Nanobody substitutions against pyruvate kinase

The target is pyruvate kinase from Eubacteriales, possibly a single domain of it: MTGIIDRFEGEFCVVEMENGSMRDVRILDIPAGSKEGDVLIFKDNKIFLNKAETEKRKREIEELMKDMFQ

The starting nanobody, numbered sequentially along the chain, is: QVQLVESGGGVVQTGDSLMLSCTVSGHISSADPSGWFRQTPRKQREFVAAIPSMYEIEIYGNSVKGRFTVSRDNAKNMVYLRMNSLKPEDTAVYFCAVLKVNLFRLTPESASFYWGQGTQVTVSS

Backbone model:
């Protein structure tokens, strides 16, 4: 299941899940060095950083901004 | 609902610096792009600068590149435009904008602009 880190609050980060829900995830349970906008994969009770999808969304937002901010 | 209020406009001299602020109220995601447009009476609204807070991807209009810097403070829900080396041609009403996006469907059809009321910047010779 996929989620995107929205923000950090104390010992938790708030993750927007692809099903529309918000999930509080302990910072200790996410990959070290994770930051806002990183794409997380929730699989087998583990949490992984999807670097490829993170970079893809960065490019997609950049293109959307170029299209919409004209 | 997102509401935006600009401040910091005024009358300045050629070569001066000025910083505009935009207070954003309502829920915005750290990925929702924010930015600035400007309007003069004779021209269509001109794009000035934009940034999403989470990806640090800044884009600038050609006429302001190298002189203006857009930034955002997520803790305060503020968007800023620092304007350096101001010219009379920069005289305009400056509008803050937020583009609400769907992070799981990054398409123009899923996105909506929200606009402020504008703040006047006048640069004298």
């Amino acid at each position: 299941m996929t989620g995107i880190i929205d923000r950090f609050e104390g010992e938790f980060c708030v993750v927007e899940m692809e099903n529309g829900s918000m999930r509080d995830v302990r910072i200790l349970d996410i990959p070290a060095g994770s930051k806002e906008g990183d794409v997380l994969i929730f699989k087998d009770n583990k949490i992984f950083l999807n670097k490829a999808e993170t970079e893809k969304r960065k490019r997609e937002i950049e293109e959307l901004m170029k299209d919409m901010f004209q | 609902q997102v509401q935006l209020v600009e401040s910091g406009g005024g009358v300045v001299q050629t070569g001066d610096s000025l910083m505009l602020s935009c207070t954003v109220s309502g829920h915005i995601s750290s990925a929702d792009p924010s930015g600035w447009f400007r309007q003069t009476p004779r021209k269509q609204r001109e794009f000035v600068a934009a940034i999403p807070s989470m990806y640090e991807i800044e884009i600038y209009g050609n006429s302001v590149k190298g002189r203006f810097t857009v930034s955002r403070d997520n803790a305060k829900n503020m968007v800023y435009l620092r304007m350096n080396s101001l010219k009379p041609e920069d005289t305009a009403v400056y509008f803050c904008a937020v583009l609400k996006v769907n992070l799981f469907r990054l398409t123009p059809e899923s996105a909506s602009f929200y606009w402020g009321q504008g703040t006047q910047v006048t640069v004298s010779s």

All structures and outcomes here come from computation, and none is measured in an assay.

Q: The starting design is the first reference. Its S34 grazes target F69, and its F104 lies against target I4, E16, M17 and E18. What follows from S to N at position 34 and F to L at position 104?

A: Predicted binding is reduced, and the mutant cannot be placed reliably on the target. Leucine may cover less surface than the aromatic ring, though either substitution could be responsible.

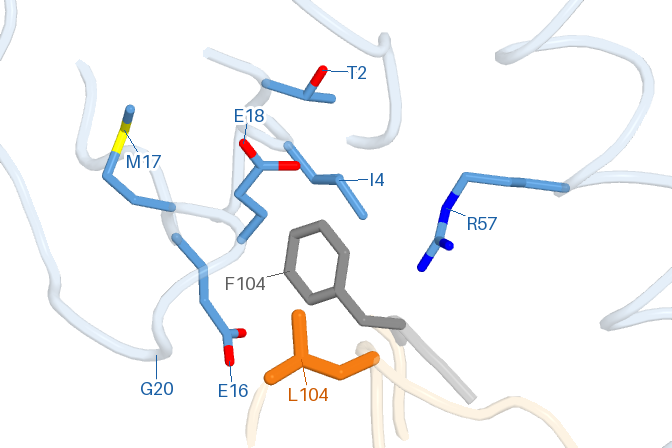
F to L at position 104 near target I4, E16, M17 and E18, with the old side chain gray, the new one orange and target residues blue. The close-ups each come from a single predicted structure, whose polar contacts are dashed; only those that persist from model to model count as bonds in the text.

Q: Binder A50 touches target F69, and binder M54 touches target E36 and G37. How do A to I at position 50 and M to L at position 54 fare?

A: Predicted binding is essentially unchanged, so the reference stays. I50 still meets F69, while L54 only brushes E36. Both substitutions keep nonpolar character, which may explain the tolerance.

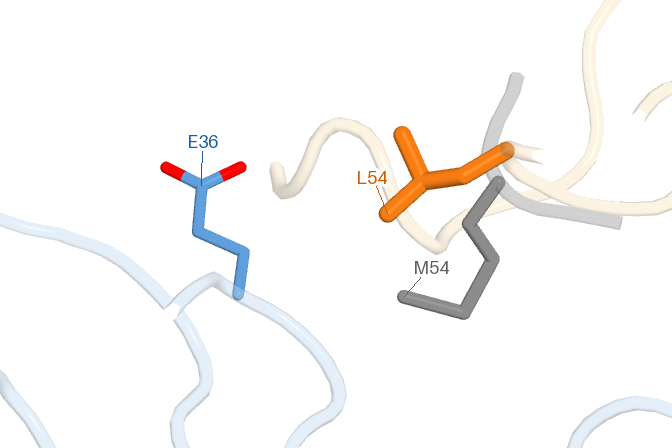
M to L at position 54 beside target E36, with the old binder laid onto the new pose.

Q: Binder A50 meets target F69, and binder L106 rests on target E60 and I61. What about A to V at position 50 with L to M at position 106?

A: The mutant underperforms in silico, and its placement is too uncertain to read contacts from. The earlier tolerance of isoleucine at 50 casts some suspicion on M106.

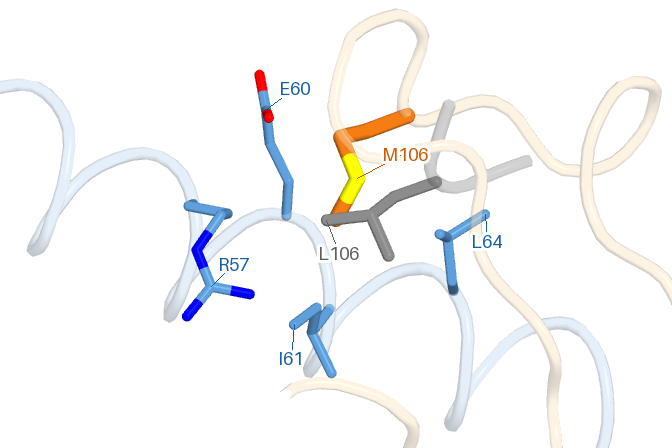
L to M at position 106 with target R57, E60, I61 and L64.

Q: Binder S34 grazes target F69, and binder R105 has no consistent partner. What is the effect of S to M at position 34 and R to D at position 105?

A: This mutant is predicted to bind more tightly and becomes the reference. M34 still only grazes F69 and D105 has no partner, but binder I57 now reaches target M65 and binder V101 reaches target L64. The benefit may be indirect, through loop positioning, and neither substitution can be credited alone.

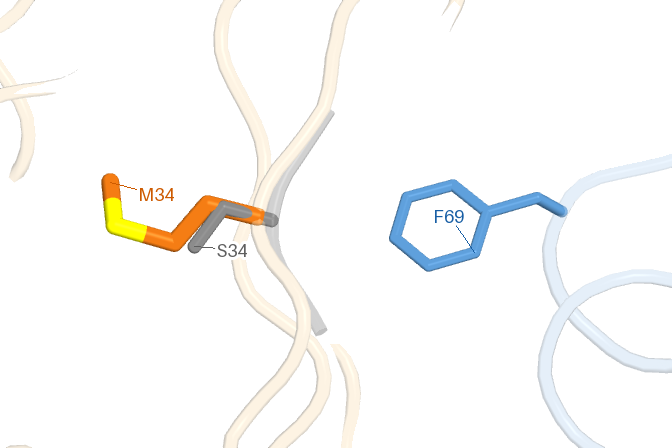
S to M at position 34 beside target F69.

Q: Binder Y55 hydrogen-bonds to the backbone of target G37 and lies against target K58 and I61. Binder F104 covers target I4 and E16 through E18. What happens with Y to L at position 55 and F to I at position 104?

A: A large predicted loss results, with no dependable binding arrangement. Both aromatic rings are gone, and leucine has no hydroxyl to offer G37, so shape and hydrogen bonding probably both suffer.

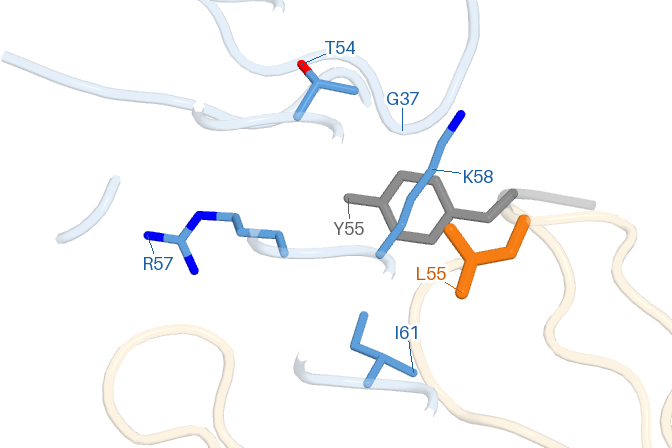
Y to L at position 55 among target G37, R57, K58 and I61.

Q: Binder E56 makes no lasting target contact, and binder T107 skims target L64. How do E to R at position 56 and T to S at position 107 compare with the reference?

A: The mutant is predicted to bind more weakly. R56 finds no partner and S107 still skims L64, so local contacts do not explain it. Elsewhere, binder S30, I57 and P108 lose contacts with target D6, M65 and M68, respectively.

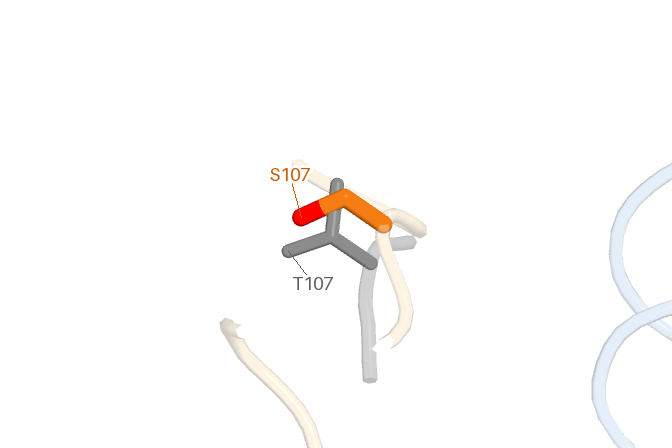
T to S at position 107, with no target residue close enough to be drawn.

Q: Binder P52 touches target M65, while binder E56 has no partner. What comes of P to N at position 52 with E to R at position 56?

A: Predicted binding is greatly improved, and this becomes the reference. N52 touches target I61 as well as M65, binder L99 gains target L64, and binder F104 gains target G3, although binder S30 loses its hydrogen bonds to target D6. Replacing rigid proline may let CDR2 settle against the helix. R56 still has no partner and featured in the previous loss, which points toward N52 without proving it.

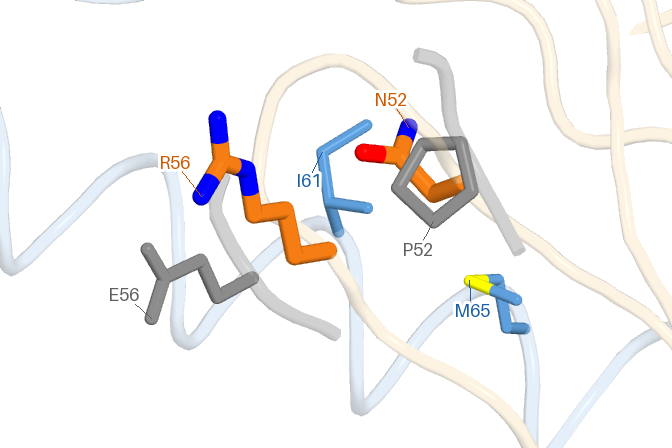
P to N at position 52 and E to R at position 56, with target I61 and M65.

Q: Binder P33 contacts target M65 and F69. Binder Y55 bonds to the target G37 backbone and lies along target R57, K58 and I61. What do P to Q at position 33 and Y to R at position 55 do?

A: The mutant falls far below the reference in silico. Q33 keeps proline's partners. R55 forms a salt bridge with target E62, but loses G37, R57 and I61 and brings its positive charge close to K58. The salt bridge probably cannot make up for the tyrosine's fit.

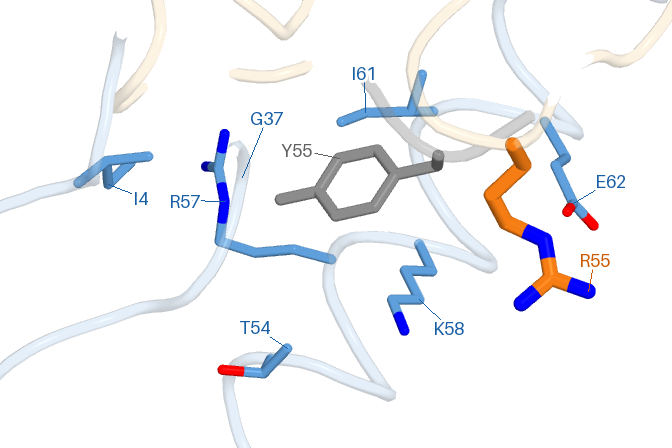
Y to R at position 55 among target G37, R57, K58, I61 and E62.

Q: Binder M54 lies against target E36 and G37, and binder L106 against target R57, E60 and I61. What is the result of M to R at position 54 and L to M at position 106?

A: Predicted binding is reduced. M106 keeps the same partners, and R54 adds a salt bridge to target D6 and a hydrogen bond to its backbone. However, binder N52 loses target I61 and binder Y55 loses target R57. Reaching D6 may shift CDR2 away from the helix, though M106 has now appeared in two losses.

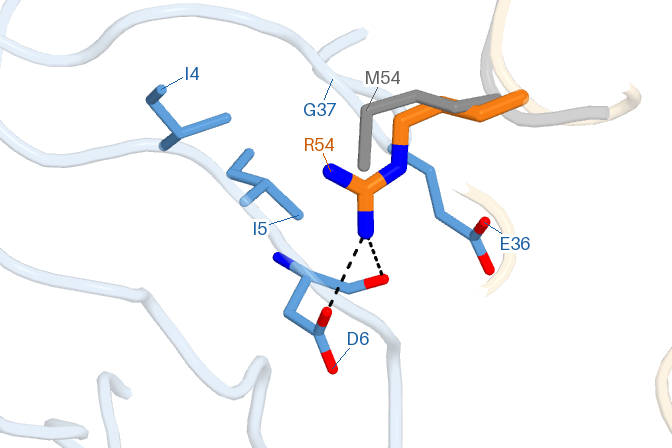
M to R at position 54 near target D6, E36 and G37.

Q: Binder I59 touches target M65, and binder L99 touches target L64, M68 and F69. How does the design respond to I to M at position 59 and L to I at position 99?

A: Predicted binding holds about level, and the reference is kept. M59 adds target E62 and K66, while I99 gives up L64. Both remain hydrophobic, and small gains and losses across the helix plausibly cancel.

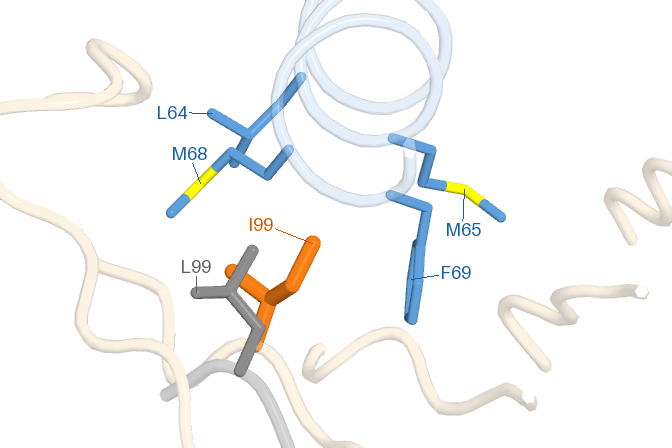
L to I at position 99 with target L64, M65, M68 and F69.

Q: Binder S29 brushes target D6, and binder M54 meets target E36 and G37. What follows from S to R at position 29 and M to W at position 54?

A: The mutant is predicted to bind much more weakly. Yet R29 forms a salt bridge with target E16, and W54 adds target I4 and a hydrogen bond to E36. These contacts do not explain the loss, although the extra bulk may be hard to accommodate.

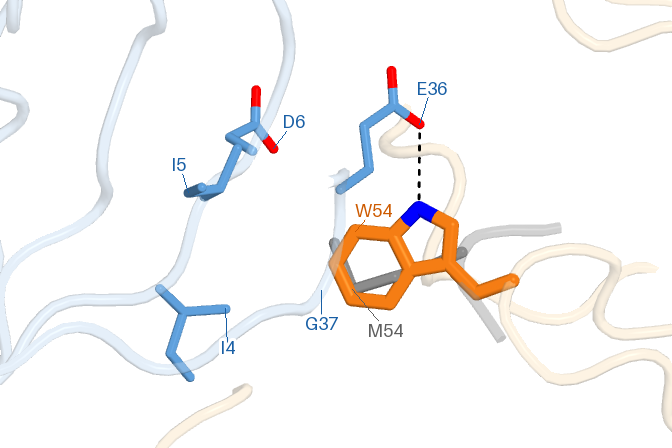
M to W at position 54 near target I4, D6, E36 and G37.

Q: Binder N52 touches target I61 and M65, and binder Y55 spans target G37, R57, K58 and I61. What about N to V at position 52 with Y to N at position 55?

A: The predicted loss is large. V52 retains only M65, and N55 engages only K58, with a hydrogen bond to its backbone. Asparagine is probably too short to span the gap from G37 to the helix, and both positions lose I61.

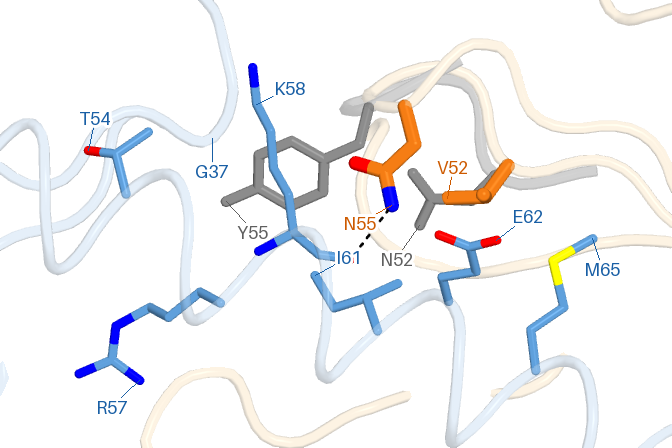
Y to N at position 55 and N to V at position 52, with target G37, K58, I61 and M65.

Q: Binder I59 rests on target M65, and binder A111 lightly touches target M68. How do I to Q at position 59 and A to K at position 111 fare?

A: This pair underperforms in silico. Q59 keeps M65 and hydrogen-bonds to target Q70 and the E62 backbone, while K111 meets target L64. Binder L106 loses target I61, and binder P108 loses target L64 and M68, suggesting that the lysine displaces CDR3 from the hydrophobic surface.

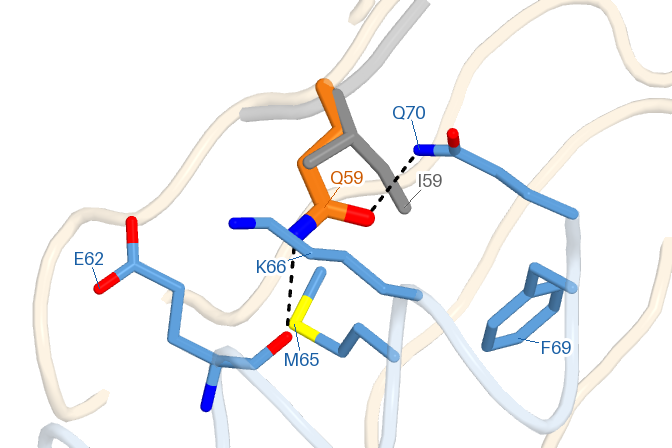
I to Q at position 59 with target E62, M65, K66 and Q70.

Q: Binder S30 hydrogen-bonds to target E36, and binder M54 touches target E36 and G37. What happens with S to R at position 30 and M to K at position 54?

A: Predicted binding is sharply reduced. R30 and K54 form salt bridges with target E36 and D6, respectively, but R30 also sits near the like charge of target R7. As with R54, binder N52 loses target I61 and binder Y55 loses target R57. Charge repulsion and a shifted CDR2 may both contribute.

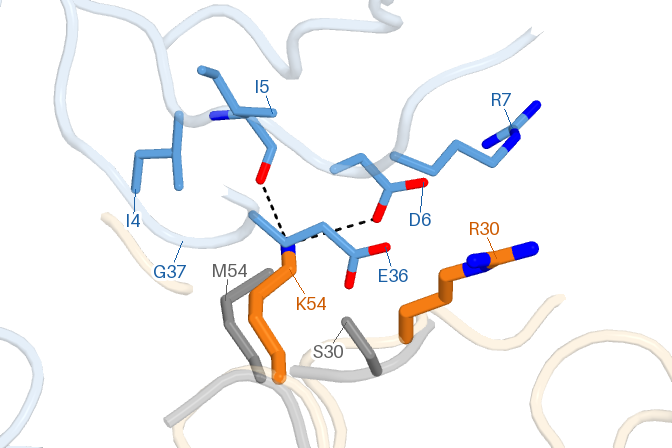
M to K at position 54 and S to R at position 30, with target D6, R7, E36 and G37.

Q: Binder N52 meets target I61 and M65. Binder L103 touches target I4 and I61, and its backbone hydrogen-bonds to target R57. What is the effect of N to Y at position 52 and L to Y at position 103?

A: The mutant is predicted to bind far more weakly. Y52 keeps its partners and adds a hydrogen bond to R57. Y103 reaches target D6 and E16 but leaves I61. The rings may be too large here, and new polar bonds may not repay the lost hydrophobic contact.

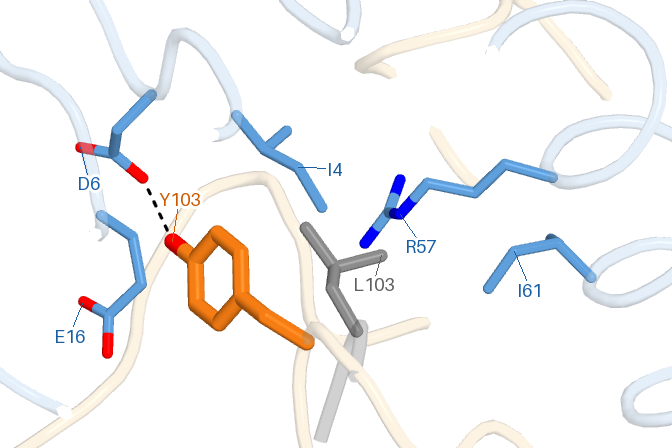
L to Y at position 103 among target I4, D6, E16, R57 and I61.

Q: Binder A31 grazes target I61, and binder V101 grazes target I61 and L64. What do A to V at position 31 and V to Y at position 101 produce?

A: They give a large predicted loss. V31 brushes target G37, and Y101 presses against I61 and L64. Binder N52, Y55 and F104 lose target I61, R57 and G3, respectively, so the added bulk may wedge neighbouring residues away.

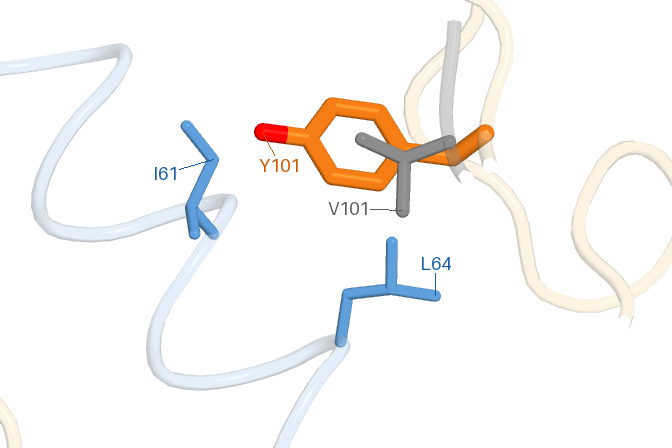
V to Y at position 101 beside target I61 and L64.

Q: In the current reference, Y55 bonds to the target G37 backbone and lines target R57, K58 and I61, while F104 covers target G3, I4 and E16 through E18. How do Y to L at position 55 and F to I at position 104 fare in this background?

A: Predicted binding is again greatly reduced. L55 touches target K58, I61 and E62 but loses G37 and R57, and I104 keeps only E18. The aliphatic side chains apparently lack the reach and flat surface of the rings.

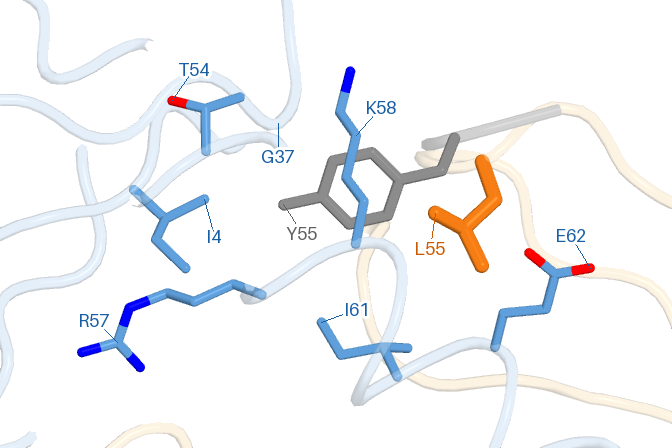
Y to L at position 55 with target G37, R57, K58, I61 and E62.

The best design, predicted to bind far more tightly than the start, carries S to M at position 34, P to N at position 52, E to R at position 56 and R to D at position 105: QVQLVESGGGVVQTGDSLMLSCTVSGHISSADPMGWFRQTPRKQREFVAAINSMYRIEIYGNSVKGRFTVSRDNAKNMVYLRMNSLKPEDTAVYFCAVLKVNLFDLTPESASFYWGQGTQVTVSS

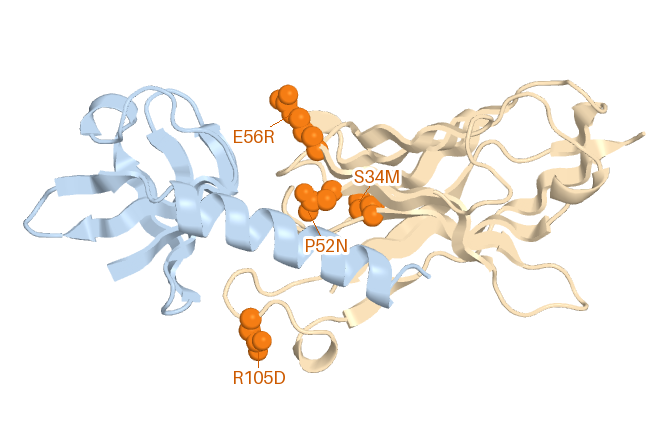
The final complex, with the target pale blue, the binder pale orange and side chains that differ from the start as orange spheres.

The predictions favor broad hydrophobic coverage of target I61, L64, M65, M68 and F69. Binder P33, F37, F47, A50, I57, I59, L99, L106, P108 and F113 supply it, and conservative nonpolar replacements appear tolerated at 50, 59 and 99. Asparagine suits position 52, against target I61 and M65. The predictions also favor tyrosine at 55, linking the target G37 backbone to the helix, leucine at 103 against target I4 and I61, and phenylalanine at 104 over target G3, I4 and E16 through E18. Position 54 does best with methionine or leucine beside target E36.

Because substitutions come in pairs, individual effects remain inferences. The patterns to avoid are removing the rings at 55 and 104, adding rings at 52, 54, 101 or 103, and placing positive charges at 29, 30, 54, 55 or 111. New salt bridges repeatedly accompany weaker predicted binding, so the target appears to favor a close fit along its helix over added charge pairs.